Researcher: The target is a bacterial DUF427 domain-containing protein: MKINYDDHVLADSDRTVIVENNHYFPREDVDMEHLVKSDTQYTCPWKGAATYYSVKYGDKIMKDAAWSYEEPKEKAKHIAGHLAFDRKLI

The starting binder is a nanobody: QVQLVESGGGSVQPGGSLRLSCVVSGYTSNILSIGWFRQVPGKGLEWVSGIDTFNGIPYYADSVKGRFTISQDNAKNTVYLQMNSLKPEDTAMYYCAAKVSIGGSPKGKFYWGKGTQVTVSS

This is the structural model for those sequences.
């Protein structure tokens, strides 16, 4: 599966994990250089706290277009550190 | 629009069992998960259980783990909550909720049923 922002490849993986119908990409398959941490907060009852990222290419910003569970609860440990993307990018 | 209709509530003695049903209708293609929340008058809303509608994996709050079982029947568009070993503290209004995708956010938007009362008393 491949995630683009304009002509740029943000993520490309054949090893995504699907949770709540969102593809979670292994971090090594993601262009982290164009993801900037956001102060947006959300805590899922069973996954734990989400870390949000904005996609930034030059002057273009898509706020909170990606997220990750960096220290997930037990049932979500298999997606720890993985990145999911806003469906507008898919 | 997603619509949810709960049923199966009632009164039982401590140690008893009830099975709640949540019939889901409308546009269901964007549903991420379906779950149960409960509310005791004068207290906040408490998440009880949820099921990932894509992979079928269930999740439980610690307070109900081992006593409650959530399941889905895709043929009937219905989610069930089997509640065993009921305690007086399980007394609450139980709401079925669907988390629906809005632009891919992990928060989603919640659609709620009207609730069904569960009362556990001797």
């Amino acid at each position: 599966m491949k995630i683009n922002y304009d002509d740029h490849v943000l993520a490309d993986s054949d090893r995504t994990v699907i949770v709540e119908n969102n593809h979670y990409f292994p971090r090594e398959d993601v262009d982290m250089e164009h993801l900037v941490k956001s102060d947006t907060q959300y805590t899922c009852p069973w996954k734990g706290a989400a870390t949000y990222y904005s996609v930034k290419y030059g002057d273009k910003i898509m706020k909170d277009a990606a997220w990750s569970y960096e220290e997930p609860k037990e049932k979500a440990k298999h997606i720890a550190g993985h990145l999911a993307f806003d469906r507008k990018l898919i | 629009q997603v619509q949810l209709v709960e049923s199966g509530g009632g009164s039982v003695q401590p140690g008893g069992s009830l099975r709640l049903s949540c019939v889901v209708s409308g546009y269901t293609s964007n549903i991420l998960s379906i779950g149960w929340f409960r509310q005791v008058p004068g207290k906040g809303l408490e998440w009880v259980s949820g099921i990932d509608t894509f992979n079928g994996i269930p999740y439980y709050a610690d307070s109900v783990k081992g006593r409650f079982t959530i399941s889905q029947d895709n043929a009937k568009n219905t989610v069930y909550l089997q509640m065993n070993s009921l305690k007086p503290e399980d007394t609450a209004m139980y709401y079925c909720a669907a988390k629906v995708s809005i632009g891919g956010s992990p928060k989603g938007k919640f659609y709620w049923g009207k609730g069904t009362q569960v009362t556990v008393s001797s």

Where is the site?

Modeller: It spans the target's Ile18 to Asn21, Thr40 to Lys47 and Tyr52, with neighbours including Trp67, Lys75 and Arg87. Numbering is sequential along each chain, not an antibody scheme. All structures and binding effects here are computed and untested by experiment. The starting nanobody, our first template, has no reliable pose.

Researcher: Is the binder predicted to bind more tightly with Tyr59→Leu + Gly104→Asp?

Modeller: No, more weakly. These mutations shrink a CDR2 side chain and add charge to CDR3, but without a dependable pose before or after, contacts cannot explain the loss.

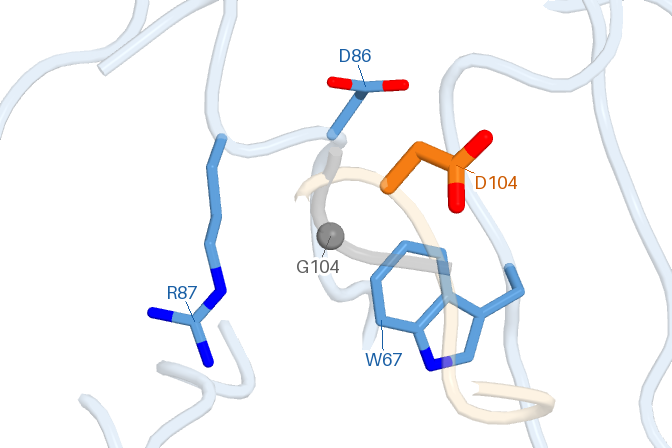
Gly104→Asp with target Trp67, Asp86 and Arg87; close-ups show old side chains in gray, new ones in orange and target residues in blue. Throughout, dashed lines are the polar contacts of just the one model drawn; only those that persist from model to model count as bonds in the text.

Researcher: What does Phe54→Tyr + Lys107→Arg do to predicted affinity?

Modeller: It changes little. Tyr54 in CDR2 rests on target Ile18 and Asn21, and Arg107 in CDR3 on target Tyr42, but these contacts bring no clear advantage. The template stays.

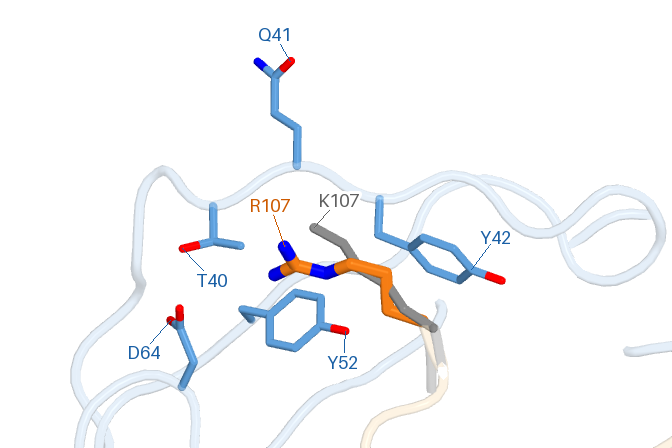
Lys107→Arg with target Tyr42, Tyr52 and Asp64.

Researcher: Would you keep Asp52→Arg + Ser101→Thr?

Modeller: Drop it; predicted binding suffers. It reverses a CDR2 charge and adds a methyl group in CDR3. The pose stays uncertain, leaving the cause open.

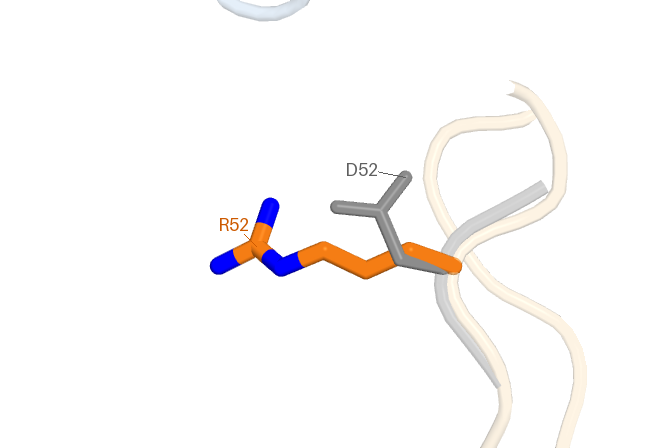
Asp52→Arg, with the old binder overlaid on the new pose and no target residue nearby.

Researcher: Does Tyr59→Phe raise, lower or preserve modelled binding?

Modeller: It roughly preserves it. Without the hydroxyl, the ring lies against target Trp46, but that alone doesn't displace the template.

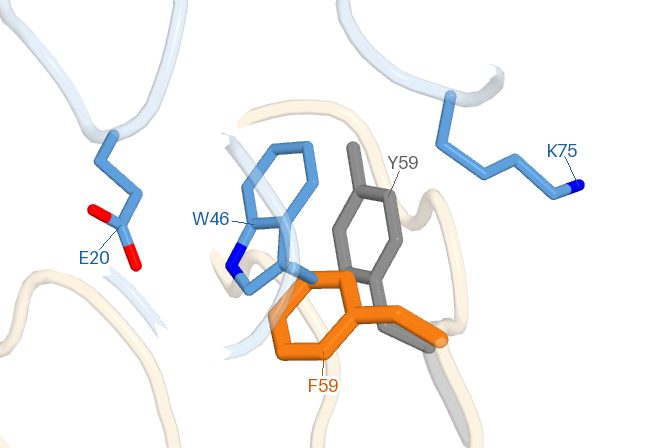
Tyr59→Phe with target Glu20, Trp46 and Lys75.

Researcher: Does Phe54→Tyr + Lys107→Phe lose predicted affinity?

Modeller: Yes, and no clear pose emerges. Tyr54 was tolerated alongside Arg107, so position 107 may prefer a flexible, positive side chain to an aromatic ring.

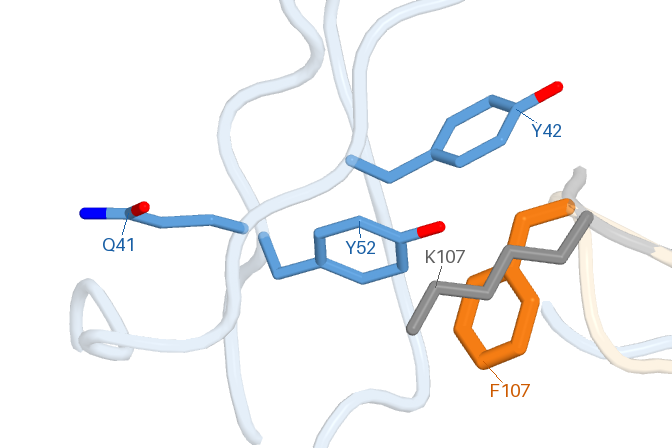
Lys107→Phe with target Gln41, Tyr42 and Tyr52.

Researcher: Does Lys99→Tyr improve binding in the model?

Modeller: No, it worsens it. A ring replaces a positive charge at the base of CDR3, with no trustworthy contacts to say why that hurts.

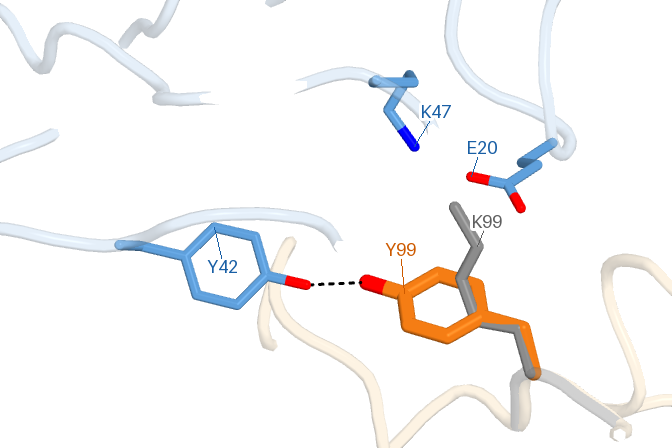
Lys99→Tyr with target Glu20, Tyr42 and Lys47, the old binder overlaid on the new pose.

Researcher: Is tighter binding expected from Pro106→Lys + Lys107→Ile?

Modeller: No, weaker binding is. The CDR3 charge moves back one place and a branched hydrophobic residue follows it. The binder's placement remains unresolved, as does the reason.

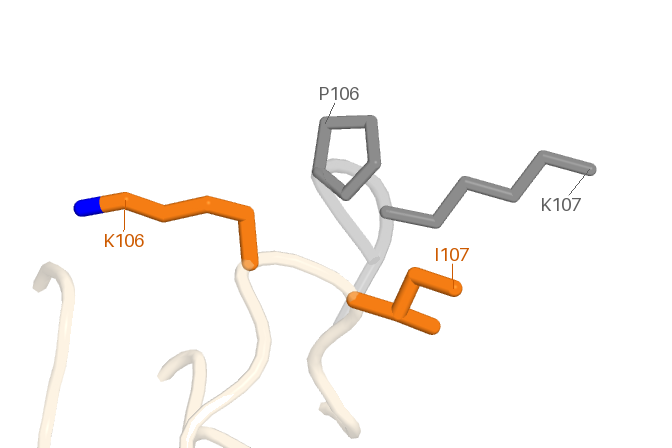
Pro106→Lys + Lys107→Ile, with the old binder overlaid on the new pose and no target residue nearby.

Researcher: How does Tyr59→Phe + Pro106→Gly affect predicted affinity?

Modeller: It raises it greatly, making this the template. The binder now has a defined pose: Phe59 packs against target Trp46 and Lys75, while Gly106 grazes Asn22, Tyr42, Tyr52, Trp67 and Tyr69. Phe59 alone changed little, so glycine seems decisive, at least in this pairing. Its small size and flexible backbone probably let CDR3 settle against that aromatic patch.

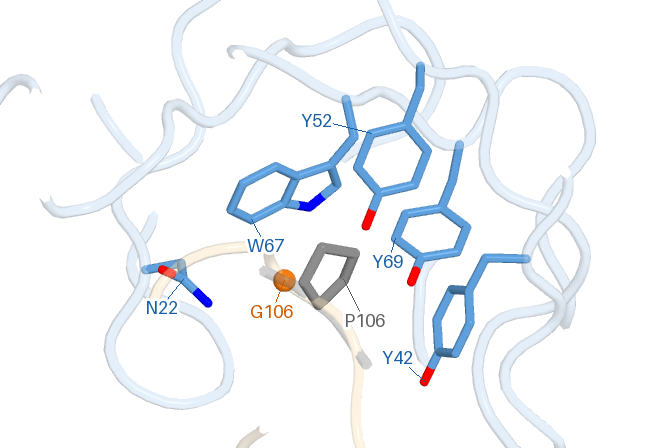
Pro106→Gly with target Asn22, Tyr42, Tyr52, Trp67 and Tyr69.

Researcher: Keep or drop Lys99→Tyr + Phe110→Leu?

Modeller: Keep it as the template; predicted binding improves. Lys99 formed a salt bridge with target Glu20 but sat near the like-charged Lys47. Tyr99 gives up both, still packs on Glu20 and Cys44, and adds contact with Trp46 and a hydrogen bond to Tyr42. Leu110, also in CDR3, retains phenylalanine's contacts with target Pro45 and Trp46. Tyr99 alone hurt the starting design, so it may need the settled pose or Leu110; this trial cannot divide the credit.

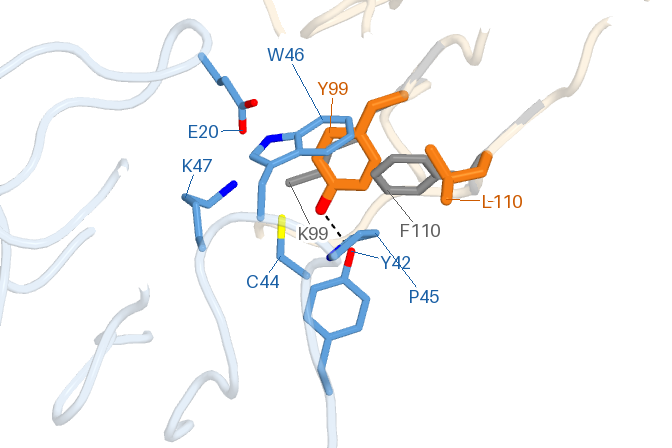
Lys99→Tyr + Phe110→Leu with target Glu20, Tyr42, Pro45, Trp46 and Lys47.

Researcher: Which way does Phe59→Tyr + Gly106→Pro move modelled binding?

Modeller: Sharply down. Phe59 was on target Trp46 and Lys75, and Gly106 beside the aromatic patch; restoring the original residues makes the pose uncertain again. Tyr99 and Leu110 apparently cannot compensate.

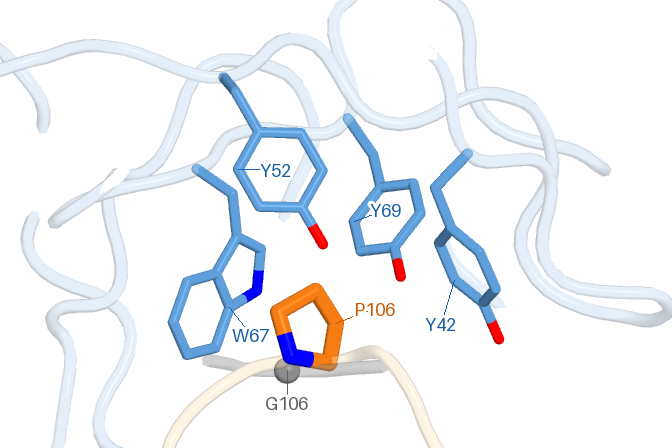
Gly106→Pro with target Tyr42, Tyr52, Trp67 and Tyr69.

Researcher: Does Asp52→Thr cost predicted affinity?

Modeller: Yes, a great deal. The binder's Asp52 packed against target Glu20 and hydrogen-bonded to its backbone; with threonine, no convincing pose remains. The branched, neutral side chain probably cannot reproduce that bond's geometry.

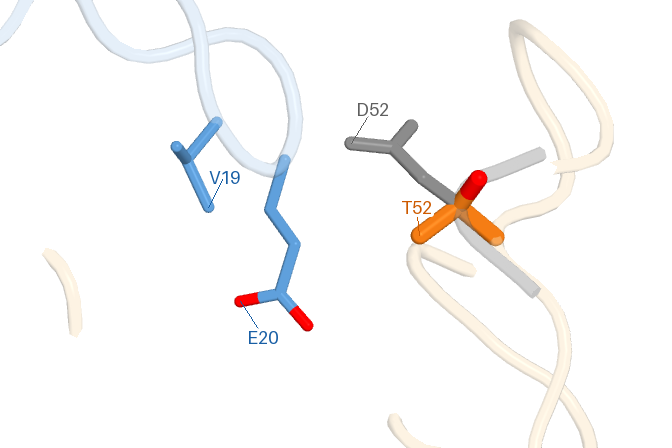
Asp52→Thr with target Val19 and Glu20.

Researcher: Does Gly103→Asn help in the model?

Modeller: Yes, binding goes up, and this becomes the template. Gly103 in CDR3 had no consistent contact, and Asn103 only brushes target Asp86. Elsewhere, the Lys107 backbone gains a hydrogen bond to target Tyr52, while Lys65 loses its salt bridge to target Glu74 and Leu110 leaves target Pro45. The benefit may come indirectly, through loop shape.

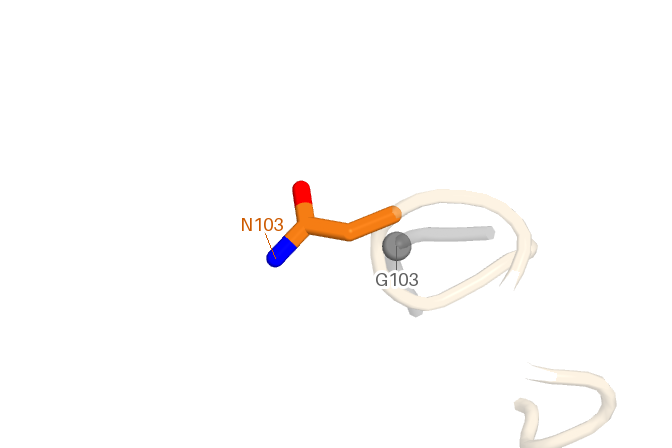
Gly103→Asn, with no target residue close enough to draw.

Researcher: Is Ile34→Thr predicted to tighten binding?

Modeller: No, it is essentially unchanged, so the template stays. Neither residue at this CDR1 position touches the target consistently, which fits the result.

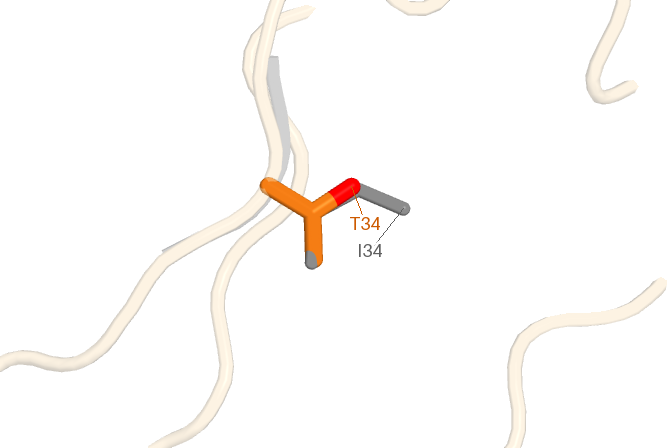
Ile34→Thr, with no target residue nearby.

Researcher: What happens to predicted affinity with Ser33→Asn + Gly106→Lys?

Modeller: It falls steeply. Ser33 in CDR1 touched and hydrogen-bonded to target Glu20, and Gly106 skimmed the aromatic patch; the variant has no reliable pose. Lysine may be too large there, though Asn33 could also contribute.

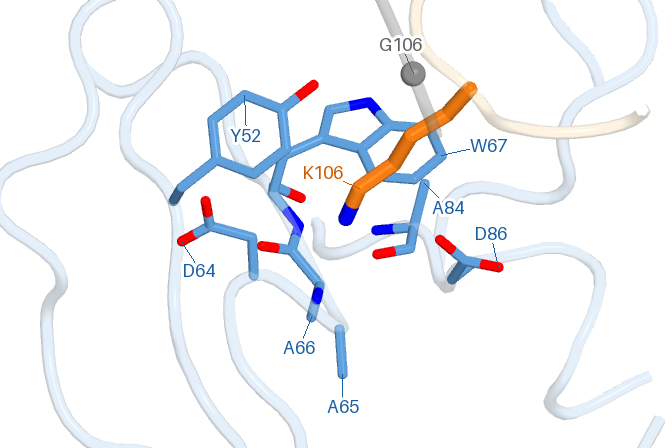
Gly106→Lys with target Tyr52, Asp64, Trp67 and Asp86, the variant overlaid on the earlier pose.

Researcher: Would you keep Ser33→Val?

Modeller: Yes, as the new template; predicted binding improves. Valine gives up serine's hydrogen bond to target Glu20 but still packs there and also reaches Trp46. Tyr99 meanwhile loses contact with target Glu20 and Cys44. Nonpolar packing against the tryptophan plausibly outweighs those losses.

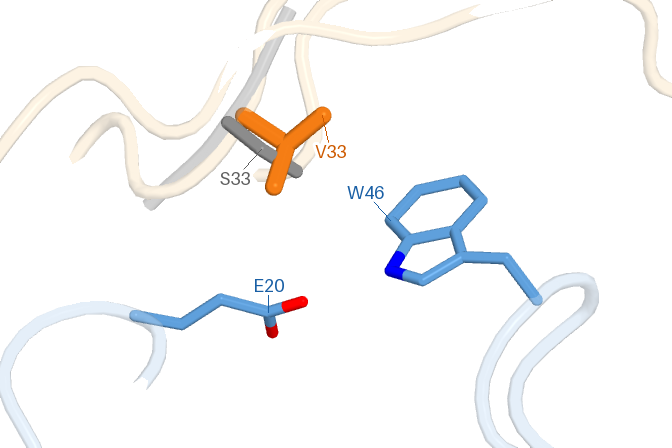
Ser33→Val with target Glu20 and Trp46.

Researcher: Does Gly106→Pro + Lys107→Arg raise, lower or preserve modelled binding?

Modeller: It lowers it severely. Gly106 lay by the aromatic patch and Lys107 against target Tyr42 and Tyr52, and now the pose is in doubt. Arg107 was tolerated earlier alongside Tyr54, so proline is the likelier cause, though it isn't isolated.

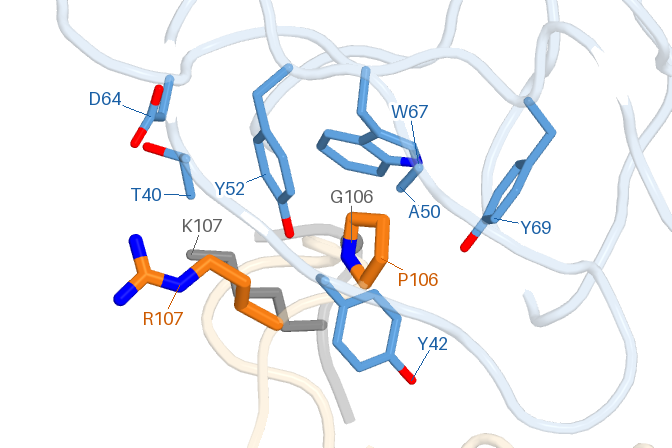
Gly106→Pro + Lys107→Arg with target Tyr42, Tyr52, Trp67 and Tyr69.

Researcher: Does Asn55→Ile + Ser105→Tyr lose predicted affinity?

Modeller: Yes, heavily. Asn55 in CDR2 only just met target Ile18, while the Ser105 backbone in CDR3 hydrogen-bonded to target Tyr52. No firm pose survives. A bulky ring might dislodge the loop, but either mutation could be responsible.

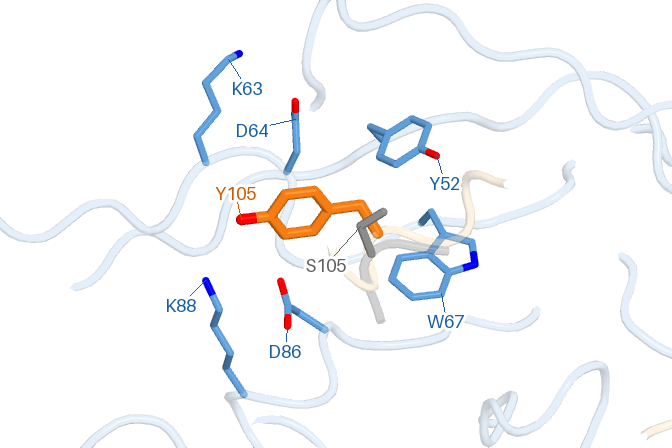
Ser105→Tyr with target Tyr52, Asp64, Trp67 and Asp86.

Researcher: Which design is best overall?

Modeller: The one carrying Ser33→Val + Tyr59→Phe + Lys99→Tyr + Gly103→Asn + Pro106→Gly + Phe110→Leu. It has a confidently modelled interface and is predicted to bind far better than the start: QVQLVESGGGSVQPGGSLRLSCVVSGYTSNILVIGWFRQVPGKGLEWVSGIDTFNGIPFYADSVKGRFTISQDNAKNTVYLQMNSLKPEDTAMYYCAAYVSINGSGKGKLYWGKGTQVTVSS

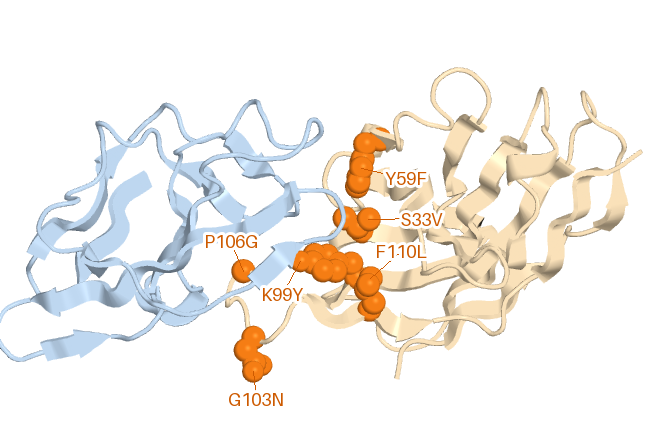
The final complex, with the target pale blue, the binder pale orange and side chains differing from the start as orange spheres.

Researcher: So what does this target want from a binder?

Modeller: The predictions favor nonpolar and aromatic side chains around the target's Trp46, supplied by Val33, Phe59, Tyr99 and framework residues Phe37 and Trp47. Target Glu20 is held by packing from Leu32 and Val33 and by Asp52's hydrogen bond to its backbone, while Phe54 rests on target Asn21.

They also favor a CDR3 that lies close, with glycine at 106. The backbones of Gly104, Ser105 and Gly108 hydrogen-bond to target Arg87, Tyr52 and Tyr42 respectively. Tyr99 bonds to Tyr42 too, and Lys107's long side chain lies against both target tyrosines. Asn103 appears to help indirectly.

Avoid replacing Asp52 or giving up Gly106. With less certainty, since these mutations came in pairs, avoid a bulky ring at 105 and hydrophobic replacements for Lys107.